# Refining a minibinder against a rotifer homeobox protein

The target is a homeobox domain-containing protein from Rotaria magnacalcarata, and the sequence used here may represent just one of its domains.

Target sequence: MDYYYTSCEFFTQCATVTLRVYLEITNVEKKLTDEQVQYLHEYYTMNQIPEPIEIDAIAKHWNIDDFDLSNWFFSRYMIDRAVEQRRFEAKRIAA

Starting design: SSLAQALEFIDRLYETISRLIRRVVGDHPELQRMLRDLYEFIRERAETEPNADAYAMEVHLKFIAIARAKTAEEIRAAIREIARRVQ

Co-folded model of the target and the binder:
Amino acid sequence: MDYYYTSCEFFTQCATVTLRVYLEITNVEKKLTDEQVQYLHEYYTMNQIPEPIEIDAIAKHWNIDDFDLSNWFFSRYMIDRAVEQRRFEAKRIAA
Amino acid sequence: SSLAQALEFIDRLYETISRLIRRVVGDHPELQRMLRDLYEFIRERAETEPNADAYAMEVHLKFIAIARAKTAEEIRAAIREIARRVQ
């Protein structure tokens, strides 16, 4: 009983929270140019969790709020963890 | 581990918000103590959450309200509201 309830609630809660976190990515990207968004995606490929000093440098260069960049990286990292968890579960089921 | 990664995320989030508060209102010991008390409660509760990753995401979303505050009064109100909701 508790196992099935916990497992079902986990997937439902994770999907709902993940959508809200994804919206944070979208909200930040609305404030950026396409070139800046592409830069962030490439940066993230090389360094998923930039140090605060790295964030500060990018924000100064672009003259934007450094928390918006922190929010983008935090949100992107958590989304990727959620997607990775779903892929592991899908592979277990499809076996 | 998933719990260890969630705790590290919460720690990084706390440090980011603490730094932001200093930028907005300067050295403000009361607000920093309020934030640290909230952070310690959140960190302790994360250890008993069935889904630490989902909890870390909820914490992230809640802390955004602090990051959008522009005055000490708004910061104080945001911290109090988060503390009320997590208790």

All structures and binding effects described here come from computer modelling, not from experiments.

The starting design is an 87-residue minibinder that meets the target mainly through helices 1 and 3. Along binder helix 1, Phe9, Leu13, Thr16, Ile17 and Leu20 cover a hydrophobic patch formed by target Phe67, Phe74 and Met78. Binder Arg12 hydrogen-bonds to the backbone of target Pro50, while binder Arg19 and Arg23 pair with target aspartates.

On binder helix 3, Met57, Leu61 and Ile64 lie against the target helix that carries Val17, Val21 and Glu24. Binder Asp53 and Arg68 flank this stretch, forming salt bridges with target Arg81 and Glu24, respectively.

Each trial makes one substitution in the binder and is compared with the parent, meaning the best design up to that point.

## Around target Met78 and Arg81

Trial 1 introduces A6Y, which is predicted to weaken binding. In the parent, Ala6 of binder helix 1 only grazes target Arg81. With tyrosine there, the model cannot place the binder reliably, so there are no new contacts to interpret. A large ring may simply not fit where a methyl group does.

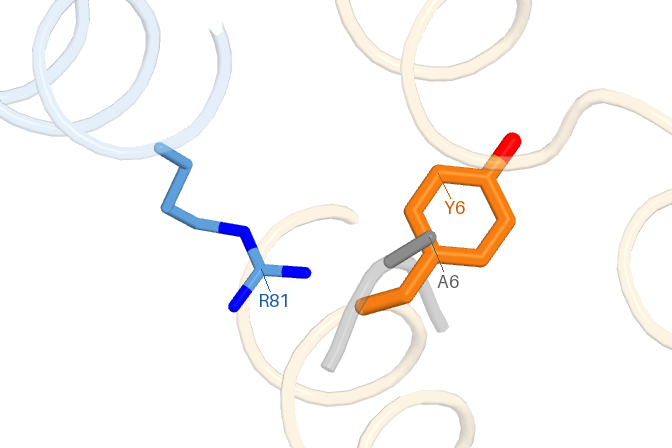
A6Y beside target Arg81, with the old side chain gray, the new one orange and target residues blue, as in all the close-ups. The close-ups each come from a single predicted structure, whose polar contacts are dashed; the description keeps to bonds found in a majority of the models.

In trial 2, A56E on helix 3 is computed to be unfavorable. Binder Ala56 sits just within reach of target Met78, and the glutamate variant yields no trustworthy model of the complex. Any explanation is therefore tentative, but a longer, charged side chain is a poor chemical match for a methionine surface.

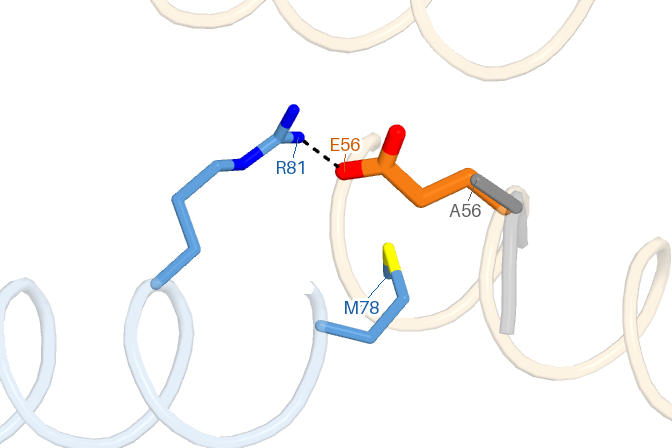
A56E with target Met78 and Arg81.

## Along helix 1

Trial 3 tests E8R, and this variant is predicted to bind better. Neither the old glutamate nor the new arginine keeps a steady contact with the target. Elsewhere, binder Arg12 gains a hydrogen bond to the backbone of target Ile49, although binder Ser2 loses its bond to target Arg81 and binder Glu15 comes close to the like-charged target Glu51. These mixed changes give no clear cause. One possibility is that extra positive charge suits this acidic region from a distance. E8R becomes part of the parent.

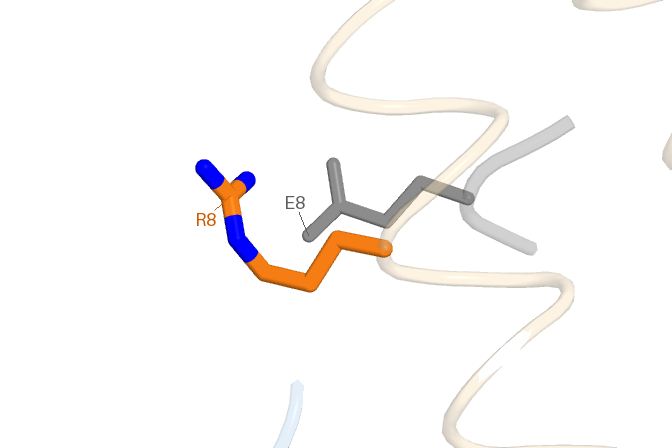
E8R, with no target residue near enough to be drawn.

R12L, in trial 4, is predicted to diminish binding. Binder Arg12 hydrogen-bonds to the backbone of target Ile49 and Pro50, forms a salt bridge with Glu51, and rests against this loop as well as Pro52 and Phe74. Leucine keeps only the packing against Ile49 and Phe74. Arginine combines a long hydrocarbon stem with a charged, hydrogen-donating tip, and the loss of that tip probably explains the result.

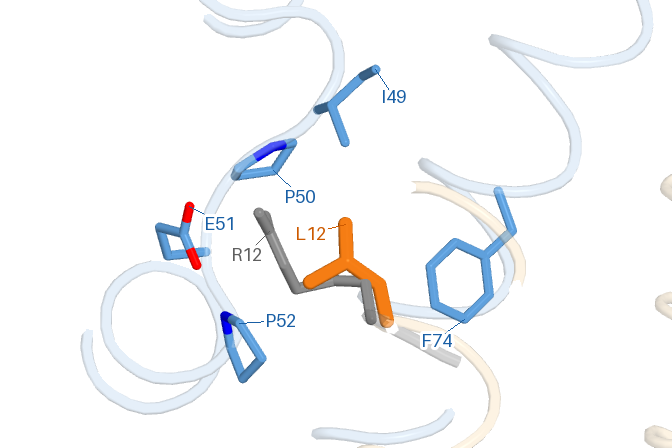
R12L with target Ile49, Pro50, Glu51, Pro52 and Phe74.

With L13E in trial 5, the design is predicted to bind more weakly. Binder Leu13 lies against target Phe74, whereas glutamate merely brushes Phe74 and Phe67. Nearby, binder Phe9 loses target Met78 and binder Arg12 loses Phe74. A carboxylate is costly to remove from water, and an aromatic surface likely offers it little in return.

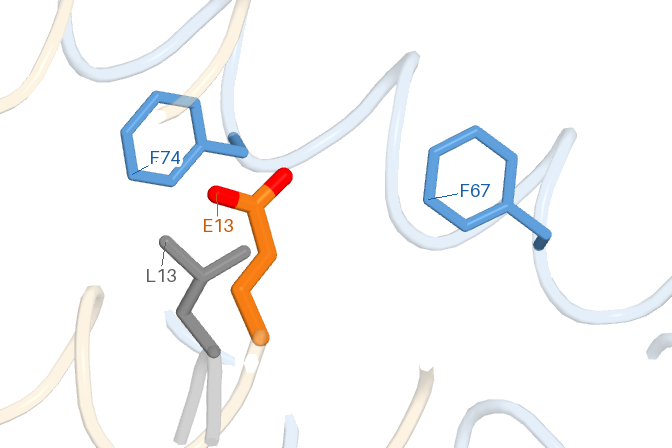
L13E with target Phe67 and Phe74.

Trial 6 makes R23V and is predicted to bind worse. Farther along helix 1, binder Arg23 forms a salt bridge with target Asp66. Valine is short and uncharged, and it makes no lasting contact with the target. Binder Arg12 also loses its hydrogen bond to target Ile49 and its contact with Phe74. The simplest inference is that this acidic edge favors a long, positive side chain.

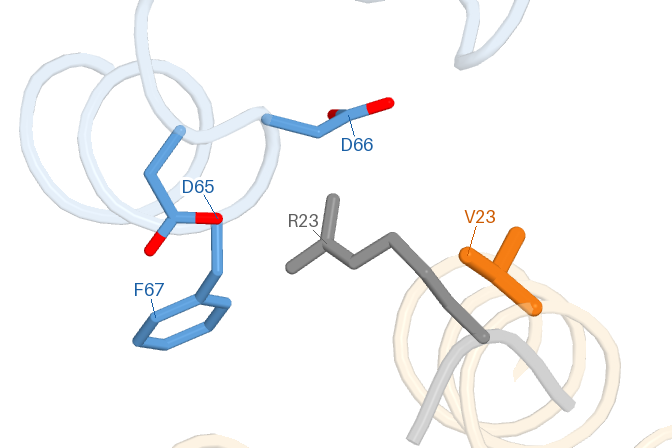
R23V with target Asp65, Asp66 and Phe67.

## Helix 3 and the contacts near target Ile49 and Arg81

In trial 7, V59L on helix 3 is predicted to strengthen binding. Neither side chain touches the target consistently, yet the binder shifts its position. Binder Gln5 gains a hydrogen bond to target Gln48, and binder Arg19 and Arg23 settle against target Phe67, while binder Arg12 gives up its bonds to the target backbone. Leucine generally suits helices better than valine and may alter the binder's internal packing, but the contacts do not establish this. The parent now carries E8R and V59L.

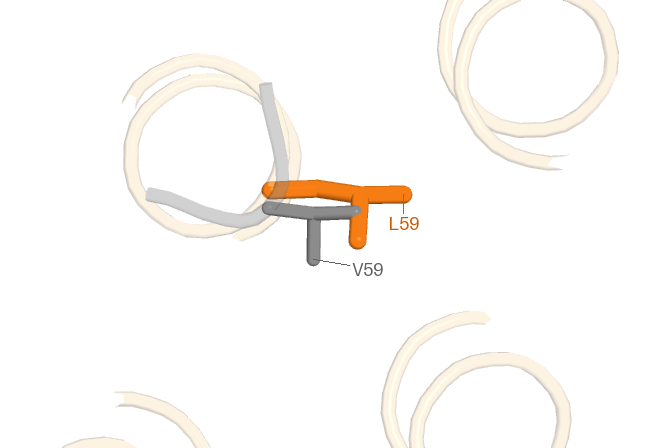
V59L, shown without target residues because none lies close by.

Trial 8 tries R12G, which is predicted to weaken binding greatly. In this parent, binder Arg12 rests on target Ile49 and Glu51 and forms a salt bridge with the latter. The glycine variant has no dependable modelled position on the target. Glycine removes both the charge and the packing surface, and it also tends to destabilize helices, so several effects could contribute.

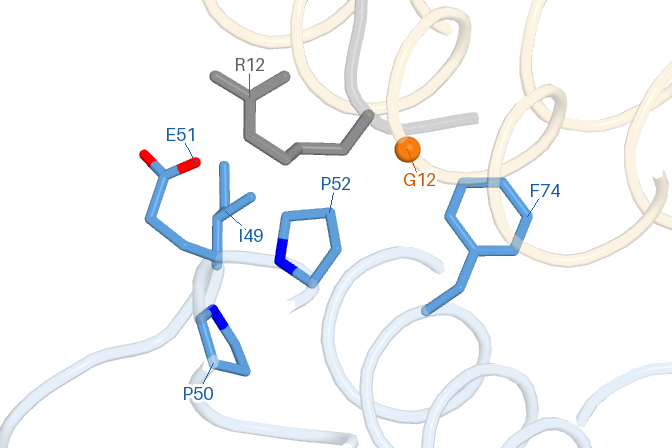
R12G with target Ile49, Pro50, Glu51, Pro52 and Phe74.

F9W, the substitution in trial 9, is computed to be strongly unfavorable. Binder Phe9 nestles against target Phe74, Tyr77 and Met78. Tryptophan retains Phe74 and Met78 but loses Tyr77. Other helix 1 contacts rearrange too: binder Gln5 switches its hydrogen bond from target Gln48 to Tyr77, and binder Thr16 leaves target Phe74. The larger ring seems to fit this site less well, disturbing its neighbors.

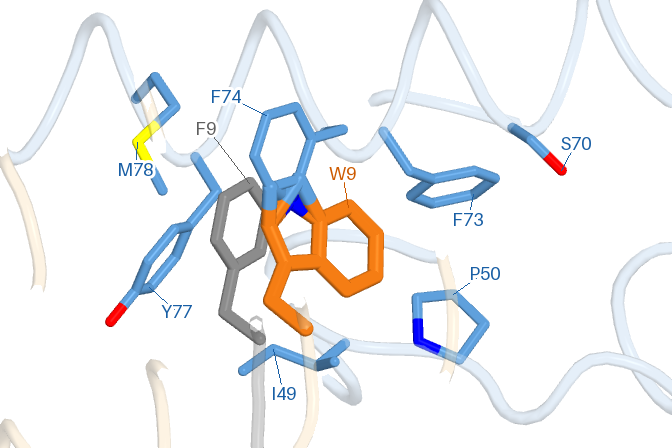
F9W with target Ile49, Phe74, Tyr77 and Met78 among the surrounding residues.

Trial 10 brings in D53V, and the design is predicted to bind far more weakly. Near the start of helix 3, binder Asp53 forms a salt bridge with target Arg81 and touches Phe10. Valine contacts target Arg81, Ala82 and Gln85 but cannot pair with a charge. The binder also moves, and its Arg19 and Arg23 come off target Phe67. The salt bridge may therefore help hold the whole binder in register.

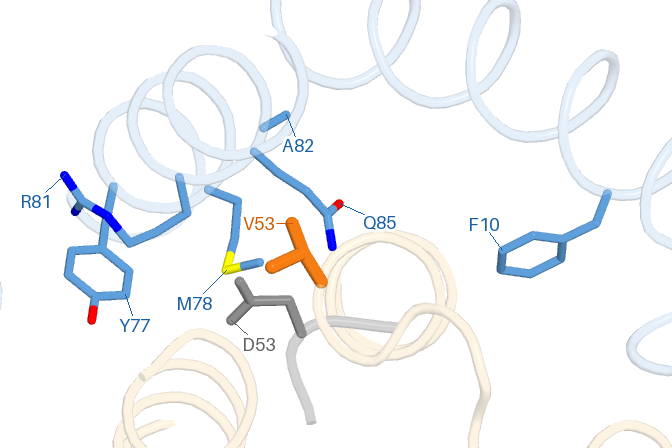
D53V with nearby target residues including Phe10, Arg81, Ala82 and Gln85.

## The aromatic surface and its rim

In trial 11, F9L is predicted to diminish binding. Leucine touches the same target residues as binder Phe9, namely Phe74, Tyr77 and Met78, so the contact partners alone do not explain the difference. Taken together with F9W, the result suggests that shape matters here. A phenyl ring may fill the site better than either a smaller branched chain or a bulkier ring.

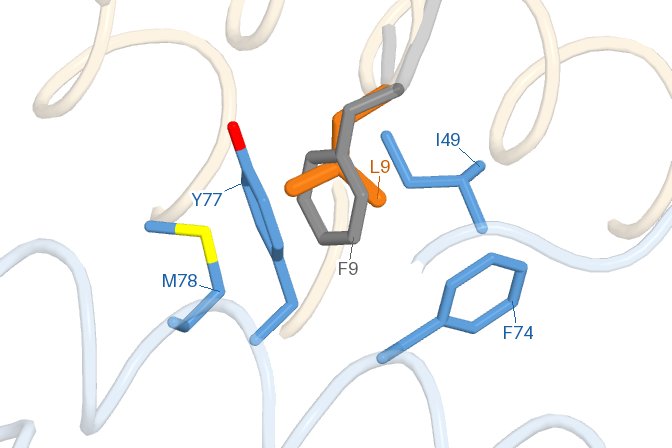
F9L with target Ile49, Phe74, Tyr77 and Met78.

Q5F, in trial 12, is predicted to bind much worse. Binder Gln5, near the start of helix 1, hydrogen-bonds to target Gln48. Phenylalanine cannot make that bond and leans on target Tyr77 instead. Farther down the helix, binder Arg19, Leu20 and Arg23 all lose contact with target Phe67. The new aromatic contact apparently fails to compensate for the polar bond and the distant packing.

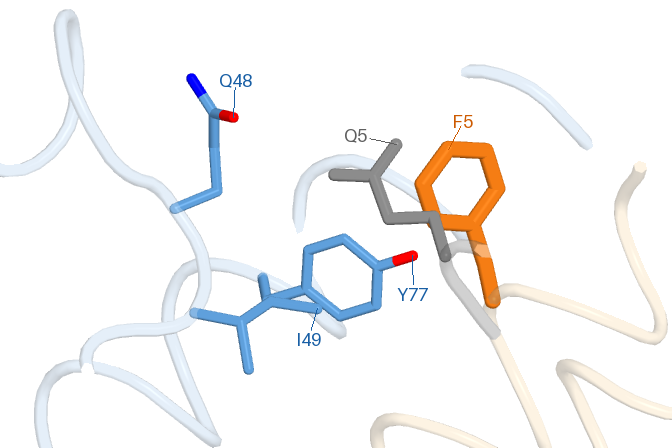
Q5F with target Gln48, Ile49 and Tyr77.

Trial 13 examines F63V, which is computed to be unfavorable. From helix 3, binder Phe63 reaches target Asn71 and Phe74, while valine reaches only Phe74. Both side chains are hydrophobic, so the likely cost is reduced coverage of the target surface.

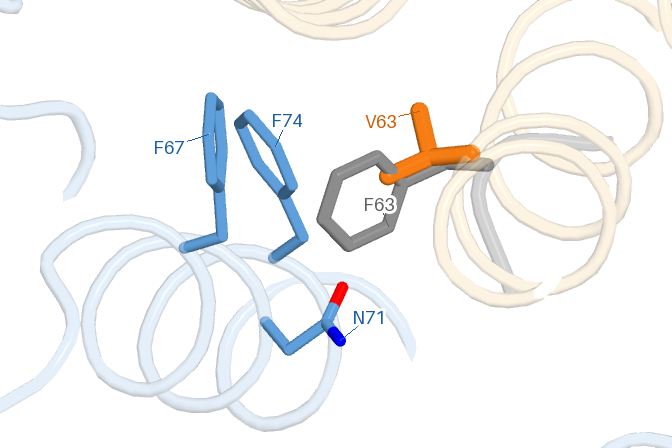
F63V with target Phe67, Asn71 and Phe74.

With A54Q in trial 14, the change is predicted to weaken binding sharply. Binder Ala54 on helix 3 fits against target Phe10, whereas the longer glutamine makes only glancing contact. Binder Arg12 gains a contact with target Pro52, but evidently not enough to compensate. A small nonpolar side chain may let the helix approach Phe10 more comfortably than a flexible amide does.

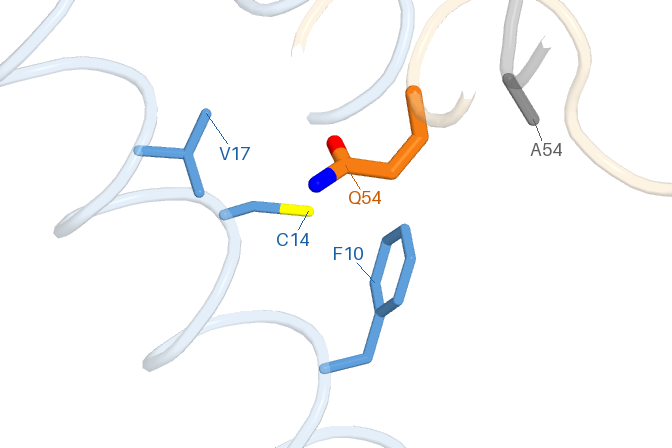
A54Q with target Phe10, Cys14 and Val17.

## The loop before helix 3 and the two contact helices

Trial 15 introduces E49R, which is predicted to boost binding. Binder Glu49, in the loop before helix 3, has no persistent partner on the target. Arginine reaches target Met1, at the start of the chain. That added contact may help, as may replacing a negative charge with a positive one on a binder facing an acidic target. E49R joins E8R and V59L in the parent.

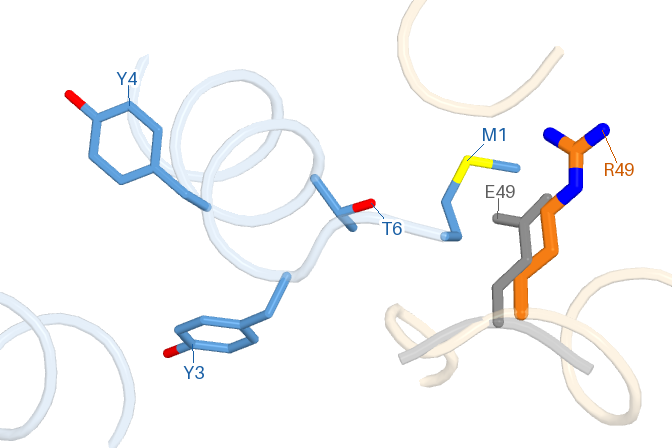
E49R with target Met1, Tyr3, Tyr4 and Thr6.

Trial 16 repeats L13E on this newer parent, where it is predicted to bind far worse. This time glutamate stays against target Phe74, as binder Leu13 does, but the binder shifts. Binder Phe63 loses target Asn71 and Phe74, binder Arg19 loses target Phe67, and binder Glu15 approaches the negative charge of target Glu51. Both L13E trials suggest that a charge is poorly tolerated here, whether it stays on the ring or slips away.

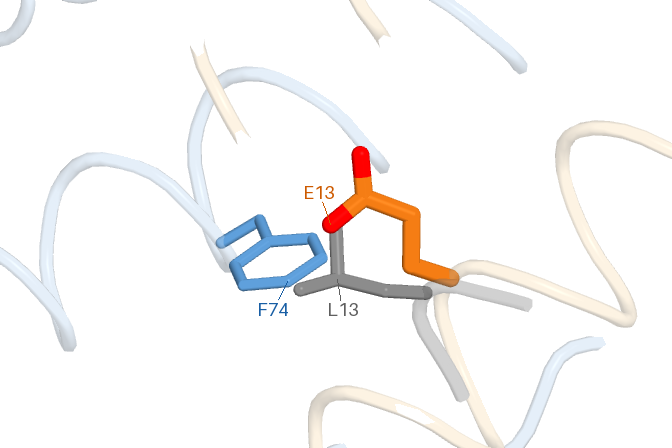
L13E with target Phe74.

In trial 17, I66L on helix 3 is predicted to weaken binding. Neither residue makes a stable contact with the target, and the one notable change is that binder Phe9 loses touch with target Ile49. The cause is unclear, though a different side-chain shape could subtly alter how the binder's helices sit together.

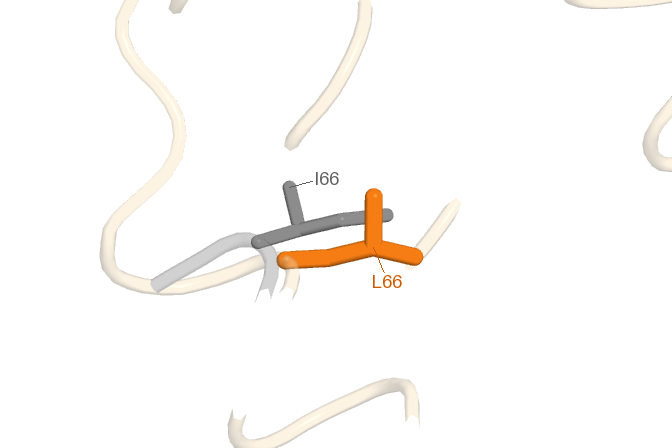
I66L, with no target residue close enough to appear.

I64N, in trial 18, is computed to be unfavorable. Binder Ile64 on helix 3 rests against target Glu24. Asparagine keeps that contact and adds a hydrogen bond to target Asn71, while binder Phe9 again loses target Ile49. A new hydrogen bond need not be a net gain, because both partners give up bonds to water. Isoleucine's nonpolar bulk may be worth more here.

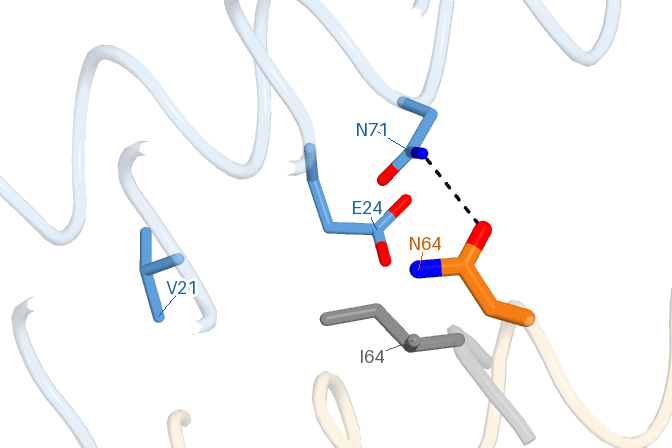
I64N with target Val21, Glu24 and Asn71.

Trial 19 tests R12I, and this variant is predicted to bind much more weakly. In this parent, binder Arg12 again hydrogen-bonds to the backbone of target Ile49 and Pro50, alongside its salt bridge with Glu51. Isoleucine preserves the packing against Ile49, Glu51, Pro52 and Phe74 but none of the polar bonds. Binder Arg19 also leaves target Phe67. Together with the leucine and glycine variants, this points to arginine's charged tip as the feature that matters.

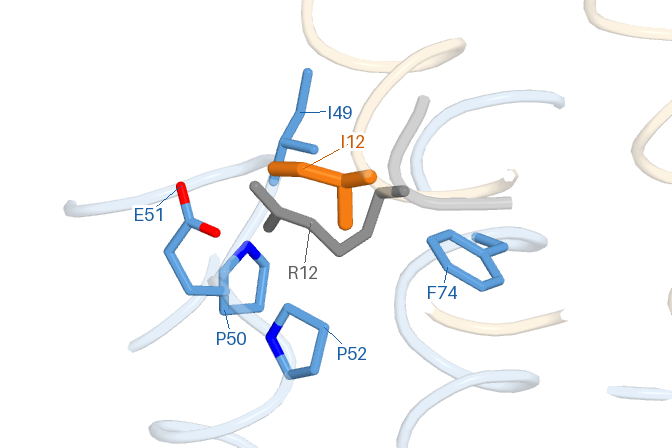
R12I with target Ile49, Pro50, Glu51, Pro52 and Phe74.

## What this target wants from a binder

The best design overall comes from trial 15 and carries E8R, V59L and E49R. It is predicted to bind far more tightly than the starting design, and its interface is modelled with confidence. In that model, binder Arg8 also reaches target Ile49 and hydrogen-bonds to its backbone.

Final design: SSLAQALRFIDRLYETISRLIRRVVGDHPELQRMLRDLYEFIRERAETRPNADAYAMELHLKFIAIARAKTAEEIRAAIREIARRVQ

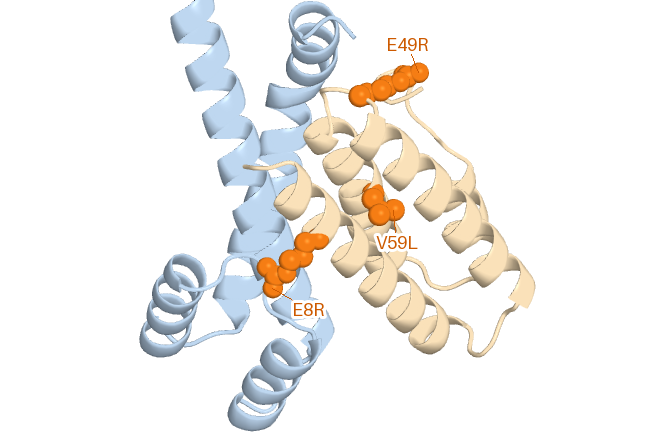
The whole final complex, with the target pale blue, the binder pale orange and the side chains that differ from the start as orange spheres.

The predictions favor a well-fitted hydrophobic center around target Phe74. On the binder, that means phenylalanine at positions 9 and 63 and leucine at 13, with isoleucine at 64 beside target Glu24. Alanine is preferred over the larger residues tried at binder positions 6, 54 and 56, although the variants at 6 and 56 give uncertain structures.

Around this center, the predictions favor matched polar partners. Binder Arg12 engages the target loop from Ile49 to Glu51, binder Arg23 faces target Asp65 and Asp66, binder Asp53 pairs with target Arg81, and binder Gln5 bonds to target Gln48. Arginine is preferred to glutamate at binder positions 8 and 49. Away from direct contact, leucine at 59 and isoleucine at 66 are favored for reasons that remain unclear.

The changes predicted to cost binding, and so to be avoided, are placing a negative charge against target Phe74, resizing the binder's contacting phenylalanines, enlarging its close-set alanines, and trading its salt bridges or hydrogen bonds for hydrophobic contact alone.